# Fitting a minibinder to a SiaC family protein

The site on this target, a SiaC family regulatory phosphoprotein domain-containing protein from unclassified Bacteroidota, mixes oily side chains with charges of both signs. How can a 68-residue minibinder cover the former without stranding the latter away from water? All structures and binding changes here are computed, not measured.

Target: MEKIIINNQSGDTPKITLDKEANVFEICGKSFPENAVEFYSPVIKWINEYAQSPNPETIFTINLDYFNSSSSKKIFEILMKLEQITTTGGNILVKWYYDENDDVMFTRSKDIQDVLDIPIEFIKKTKPK

Starting binder: MTAEELKRSSFEEIRHLGPEEKRVRLEELLRRLQASDRPAAGSPAERRALAAYDRAIEVTEEFLAALQ

Predicted complex (target, then binder):
């Protein structure tokens, strides 16, 4: 399947790399697109297809300095699709970078962990960016 | 039972369920939260309870929207 590479040229949308052959799955930067549904639609479609025939191990990195409420919904949707991988015998690990001084975002990541059956490794950021 | 305790208990119960079952249970959680009395805003403890109530509703609605 063809890879997705989205660059964060405006600074309002994250950099996204989804590459099955290289086994790279990353969402990085800041996420407050004007239309999160439109922005994430091709990403979610890609994840849907990937989950049907995933790599044996998937490490999905979330390294966002900030995301708004509409992006949060799309991130949760992406993680739900990744959860499906575990039901087919695949291994998934989510690496979630967090800033300990941002209680709101950290609390949201914990709420997601509580409601989804996927392993999440929380990685403390050394600098906000 | 506080809104935070109800939310946490519900999330733990549904964690291993499929998306459709999660949706049904989160709809039930939302109804229970909305039916409970919204805490009054007064003392510092009451303000914290109100904030927790509002957060529980918000995150439950967000997860439901993602399951649509």

Each mutant of the binder is compared with the parent sequence, the best design so far.

## 1. Positions 2, 45 and 54

Problem: Thr2, in a loop, and Ala45 and Asp54, in helix 3, make no steady target contact. Are Thr2→Ser, Ala45→Glu and Asp54→Phe likely to make the binder stickier?

Solution: No, likely far less sticky. No reliable complex emerges, which the contacts do not explain.

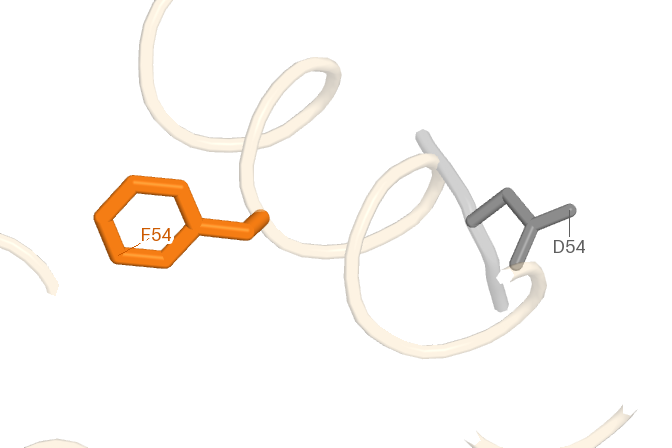
Asp54→Phe is overlaid on the parent's pose, with old side chain gray, new orange, and no target residue (blue in these close-ups) near enough to draw. The close-ups each come from a single predicted structure, whose polar contacts are dashed; the text goes by what most predictions agree on, which may be fewer bonds.

## 2. Positions 11 and 63

Problem: Phe11, in helix 1, rests on target Asp111, Asp114 and Val115; Phe63, in helix 3, on target Phe76, Asp111, Ile112 and Val115. Explain how Phe11→Val with Phe63→Tyr changes predicted binding.

Solution: It erodes predicted binding severely, leaving the pose uncertain. Valine may cover too little, or tyrosine may bury a hydroxyl.

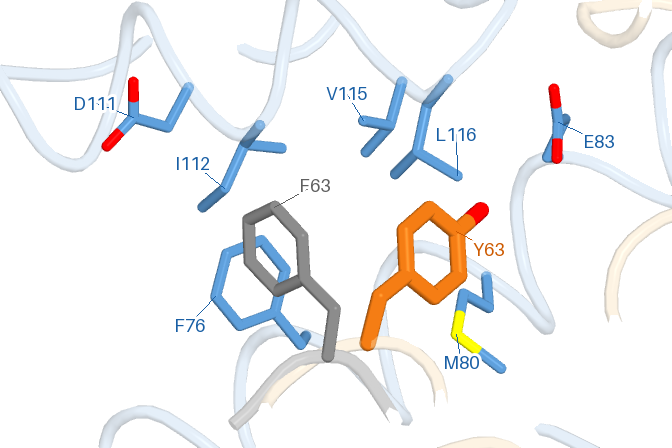
Phe63→Tyr is shown with target Phe76, Asp111, Ile112 and Val115.

## 3. Positions 58 and 62

Problem: In helix 3, Glu58 grazes target Arg108. Glu62 forms a salt bridge with that arginine and touches target Ser72 and Lys73, hydrogen-bonding to the serine. After Glu58→Tyr and Glu62→Gln, how well should the binder bind?

Solution: Probably less well. Both new residues hydrogen-bond to target Ser69, but neither can form a salt bridge, a plausible cost. Binder Arg15 and Lys22 also each lose a polar contact.

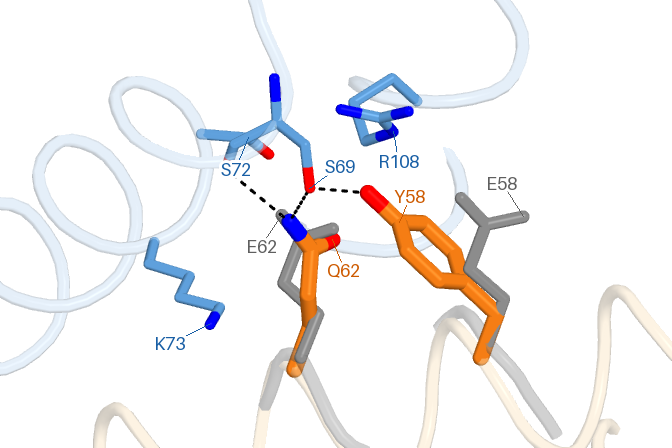
Glu58→Tyr and Glu62→Gln appear with target Ser69, Ser72, Lys73 and Arg108.

## 4. Position 9

Problem: Ser9, in helix 1, has no lasting target contact. What does Ser9→Ala do to predicted affinity?

Solution: Nothing meaningful; predicted affinity holds steady. Alanine also stays clear of the target, and the parent sequence is kept.

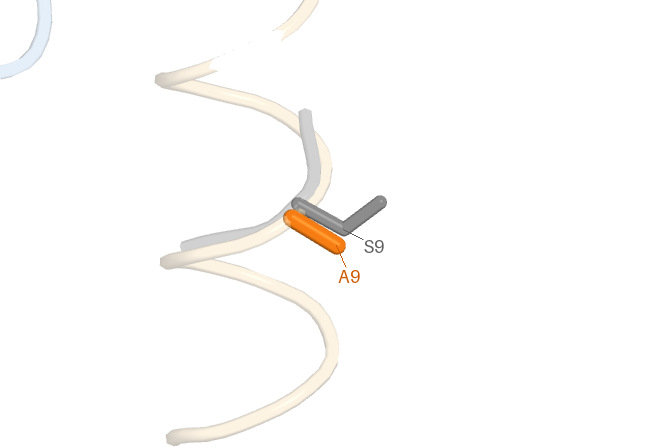
Ser9→Ala is shown with no target residue in range.

## 5. Positions 15 and 16

Problem: In helix 1, Arg15 touches target Val115, hydrogen-bonds to the target Leu116 backbone and pairs with target Asp117, to which His16 also hydrogen-bonds. Up, down, or flat: predicted binding after Arg15→Phe and His16→Asn?

Solution: Far down, with no trustworthy pose. Phenylalanine cannot replace arginine's polar bonds, though either substitution could be responsible.

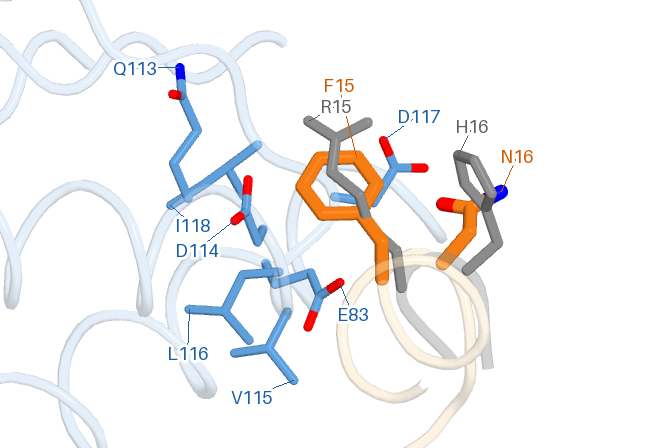
Arg15→Phe and His16→Asn are overlaid on the parent's pose near target Val115, Leu116 and Asp117.

## 6. Position 18

Problem: Gly18 lies in a loop, without steady target contact. Is Gly18→Pro likely to make the binder stickier?

Solution: No, likely about unchanged, so the parent sequence stays. Proline adds no contact, and binder Arg15 loses its salt bridge to target Asp117 at no evident cost.

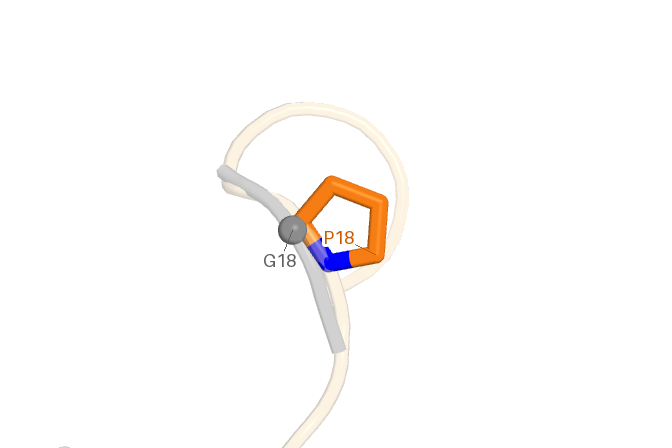
Gly18→Pro is shown without nearby target residues.

## 7. Position 62

Problem: Glu62 touches target Ser72 and Lys73 and pairs with target Arg108. Explain how Glu62→Lys changes predicted binding.

Solution: It sharply erodes predicted binding, and the model cannot place the binder reliably. A positive charge beside target Lys73 and Arg108 probably turns attraction into repulsion.

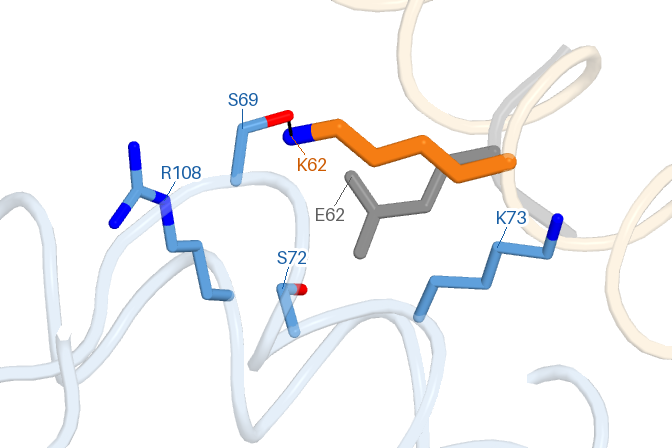
Glu62→Lys appears with target Ser72, Lys73 and Arg108.

## 8. Positions 63, 66 and 67

Problem: Along helix 3, Phe63 and Ala66 both meet target Phe76, and Leu67 meets target Met80. After Phe63→Gln, Ala66→Arg and Leu67→Val, how well should the binder bind?

Solution: Probably far less well; no convincing pose remains. Two polar side chains and a shortened one presumably suit this oily surface poorly.

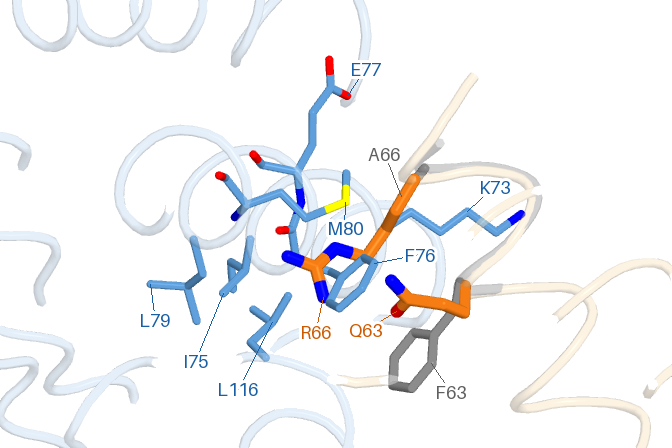
Phe63→Gln and Ala66→Arg are overlaid on the parent's pose near target Lys73, Phe76 and Met80.

## 9. Position 63

Problem: Phe63 lies against target Phe76, Asp111, Ile112 and Val115. What does Phe63→Glu do to predicted affinity?

Solution: It lowers predicted affinity greatly, leaving the complex unresolved. Glutamate likely sacrifices the ring's packing while putting negative charge among hydrophobic residues and beside an aspartate.

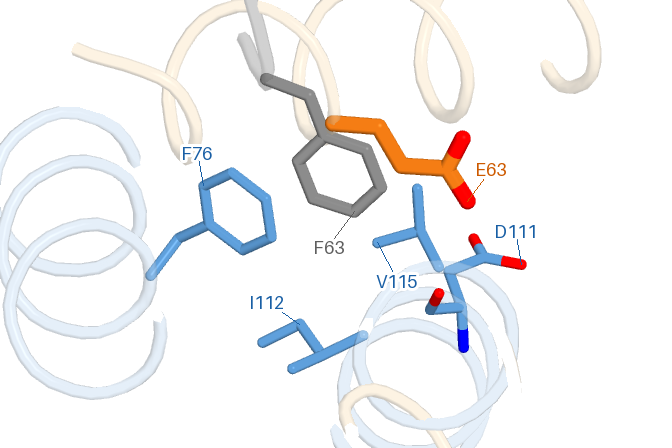
Phe63→Glu is overlaid on the parent's pose with target Phe76, Asp111, Ile112 and Val115.

## 10. Positions 1, 55 and 65

Problem: Met1, at the chain's start, and Arg55, in helix 3, lack steady target contacts; Ala65 touches target Lys73. Up, down, or flat: predicted binding after Met1→Pro, Arg55→His and Ala65→Ser?

Solution: Up, and this mutant becomes the parent sequence. His55 touches target Thr107 and hydrogen-bonds to target Asp111, Ser65 hydrogen-bonds to target Lys73, and Pro1 makes no contact. Binder Glu58 gains a salt bridge with target Arg108, which binder Val59 now touches. These added contacts may explain the gain, but no substitution can be credited alone.

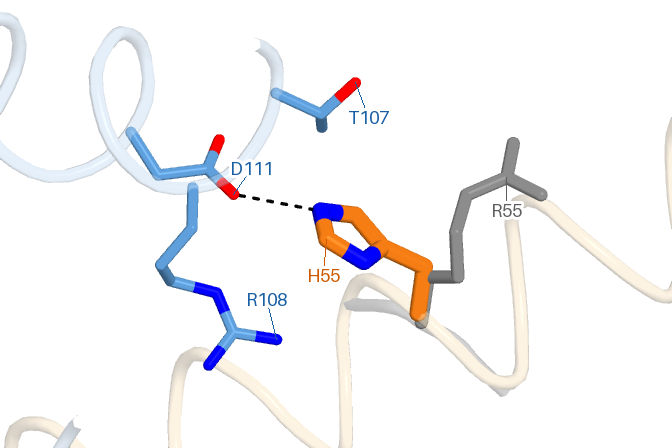
Arg55→His appears with target Thr107, Arg108 and Asp111.

## 11. Positions 55 and 63

Problem: His55 meets target Thr107 and Asp111, while Phe63 covers the patch around target Phe76. Are His55→Thr and Phe63→Ile likely to make the binder stickier?

Solution: No, likely much less sticky, with no dependable pose. Isoleucine is oily but lacks the ring's shape, and threonine may be too short to reach target Asp111.

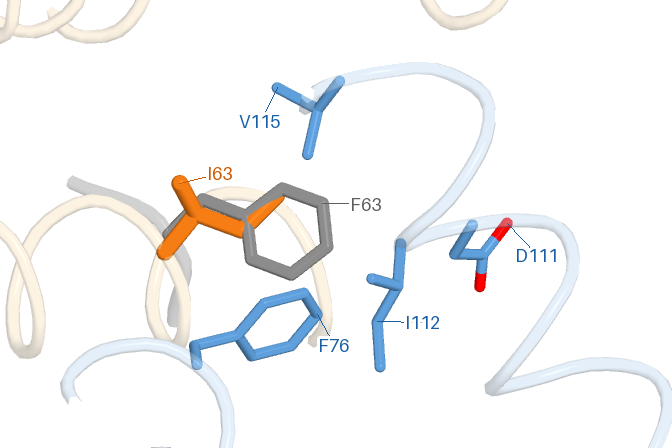
Phe63→Ile is shown with target Phe76, Asp111, Ile112 and Val115.

## 12. Position 15

Problem: Arg15 now lies along target Asp114 through Asp117, pairing with the latter and hydrogen-bonding to the backbone of target Gln113 and Leu116. Explain how Arg15→Leu changes predicted binding.

Solution: It erodes predicted binding. Leucine still touches target Val115, Leu116 and Asp117 but makes no polar bonds, suggesting that packing alone is insufficient here. Binder Lys22 also loses its salt bridge to target Glu83, and binder Val59 its contact with target Arg108.

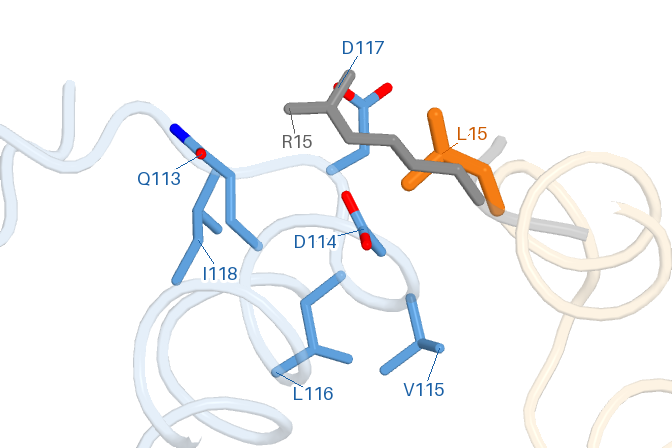
Arg15→Leu appears with target Gln113 through Ile118.

## 13. Positions 62, 63 and 67

Problem: Glu62 pairs with target Arg108, Phe63 touches target Phe76 and its neighbors, and Leu67 touches target Met80. After Glu62→Lys, Phe63→Gln and Leu67→Ile, how well should the binder bind?

Solution: Probably far less well, and its placement is uncertain. The charge reversal was damaging alone in mutant 7, so little can be inferred about the other substitutions.

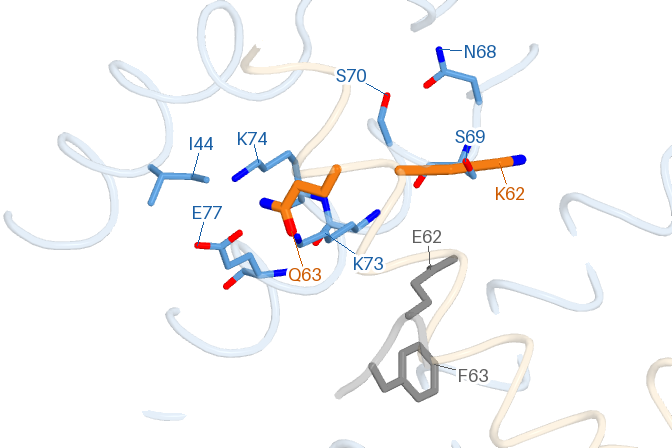
Glu62→Lys and Phe63→Gln are overlaid on the parent's pose, with target Ser69, Lys73 and Glu77 among those drawn.

## 14. Positions 2 and 21

Problem: Neither Thr2 nor Glu21, in helix 2, steadily touches the target. What do Thr2→Ser and Glu21→Gly do to predicted affinity?

Solution: They raise predicted affinity, making this mutant the parent sequence. Neither new residue touches the target, so contacts offer no explanation.

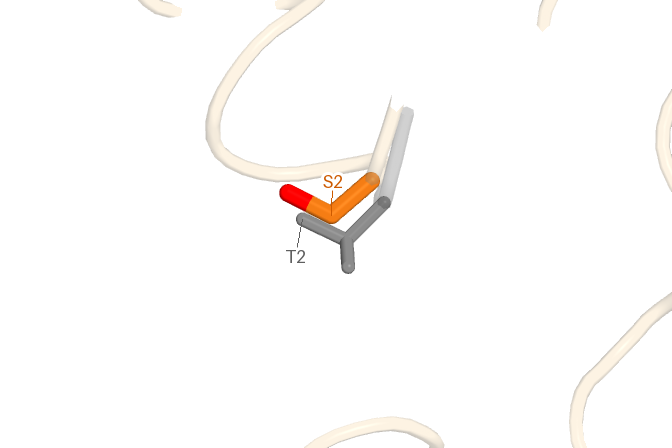
Thr2→Ser is shown with no target residue close by.

## 15. Positions 11 and 65

Problem: Phe11 rests on target Asp111, Asp114 and Val115, and Ser65 on target Lys73. Up, down, or flat: predicted binding after Phe11→Leu and Ser65→Asn?

Solution: Steeply down, without a credible pose. Leucine may cover less than the ring, or asparagine may crowd the target's lysine.

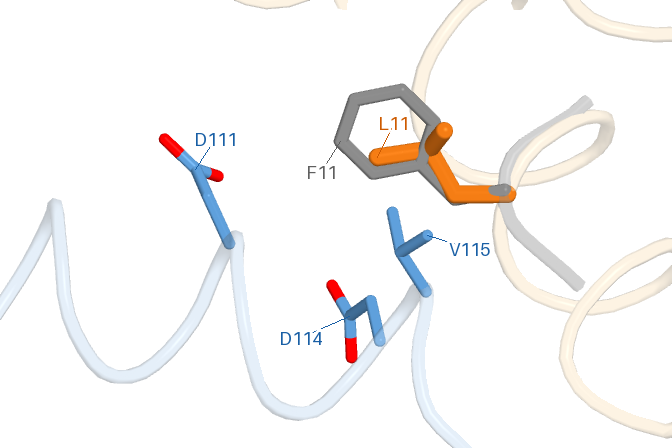
Phe11→Leu appears with target Asp111, Asp114 and Val115.

## 16. Positions 62 and 63

Problem: Glu62 bonds to target Ser72 and Arg108, and Phe63 sits against target Phe76, Asp111, Ile112 and Val115. Are Glu62→Tyr and Phe63→Tyr likely to make the binder stickier?

Solution: No, likely far less sticky; the model settles on no arrangement. Removing a salt bridge and adding a hydroxyl to an oily patch could both contribute.

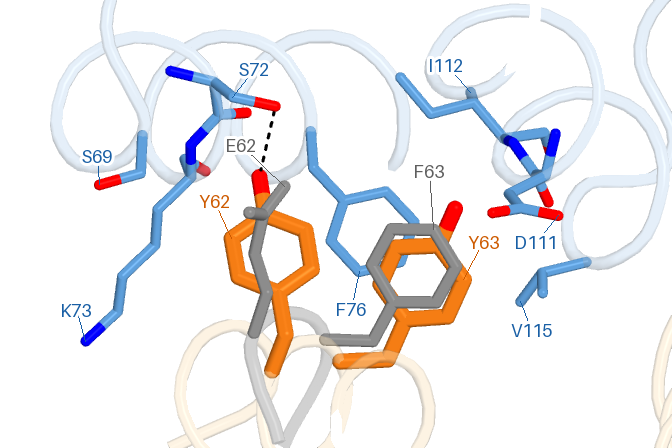
Glu62→Tyr and Phe63→Tyr are shown with target Ser72, Lys73, Phe76 and Val115.

## 17. Position 26

Problem: Leu26, in helix 2, makes no steady target contact. Explain how Leu26→Phe changes predicted binding.

Solution: It boosts predicted binding greatly, and the substitution is kept. Phe26 reaches target Val115, already touched by binder Phe11, Ile14 and Phe63, while binder His16 stops packing against target Asp117. The larger ring probably fills out this hydrophobic cluster.

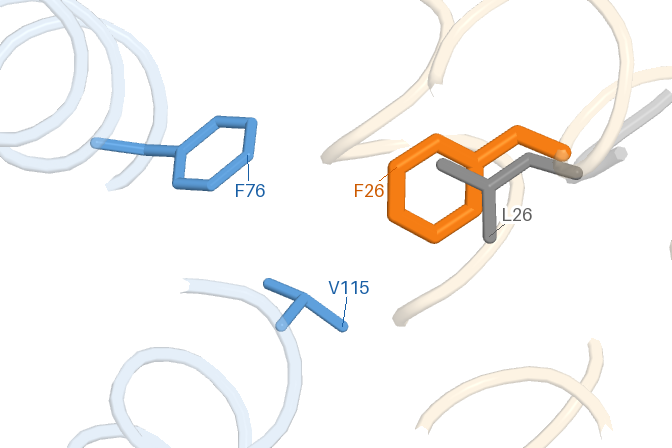
Leu26→Phe appears with target Phe76 and Val115.

## What this target wants

Mutant 17 is the best design, predicted to bind far better than the start, with a confidently modelled interface. It carries Met1→Pro, Thr2→Ser, Glu21→Gly, Leu26→Phe, Arg55→His and Ala65→Ser.

Final binder: PSAEELKRSSFEEIRHLGPEGKRVRFEELLRRLQASDRPAAGSPAERRALAAYDHAIEVTEEFLSALQ

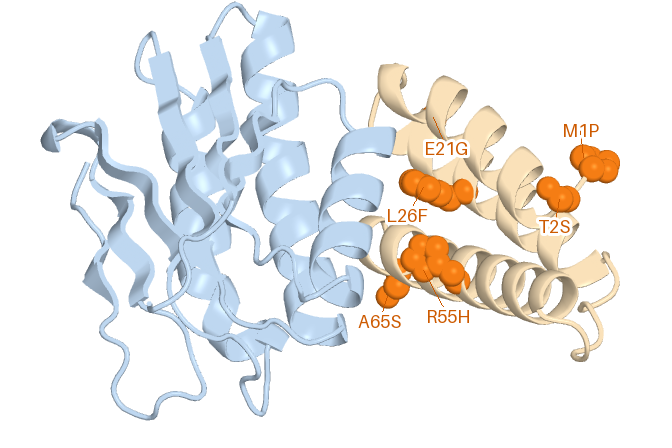
The final complex shows the target in pale blue, the binder in pale orange and the changed side chains as orange spheres.

The predictions favor a hydrophobic center, with binder Phe11, Ile14, Phe26 and Phe63 around target Val115, and binder Ala66 and Leu67 against target Phe76 and Met80. Single substitutions support phenylalanine at 26 and 63; the evidence at 11 comes only from combinations.

Around that center, they favor matched polar groups: binder Glu58 and Glu62 facing target Arg108, and binder Arg15 reaching target Asp117 and the nearby backbone. The final model also pairs binder Lys7 and His55 with target Asp111, and binder Lys22 with target Glu83, though these are never tested singly.

They argue against reversing the charge at binder position 62, making 15 hydrophobic or putting an acid at 63. Every mutant that gives up Phe11 or Phe63 is predicted to bind far worse.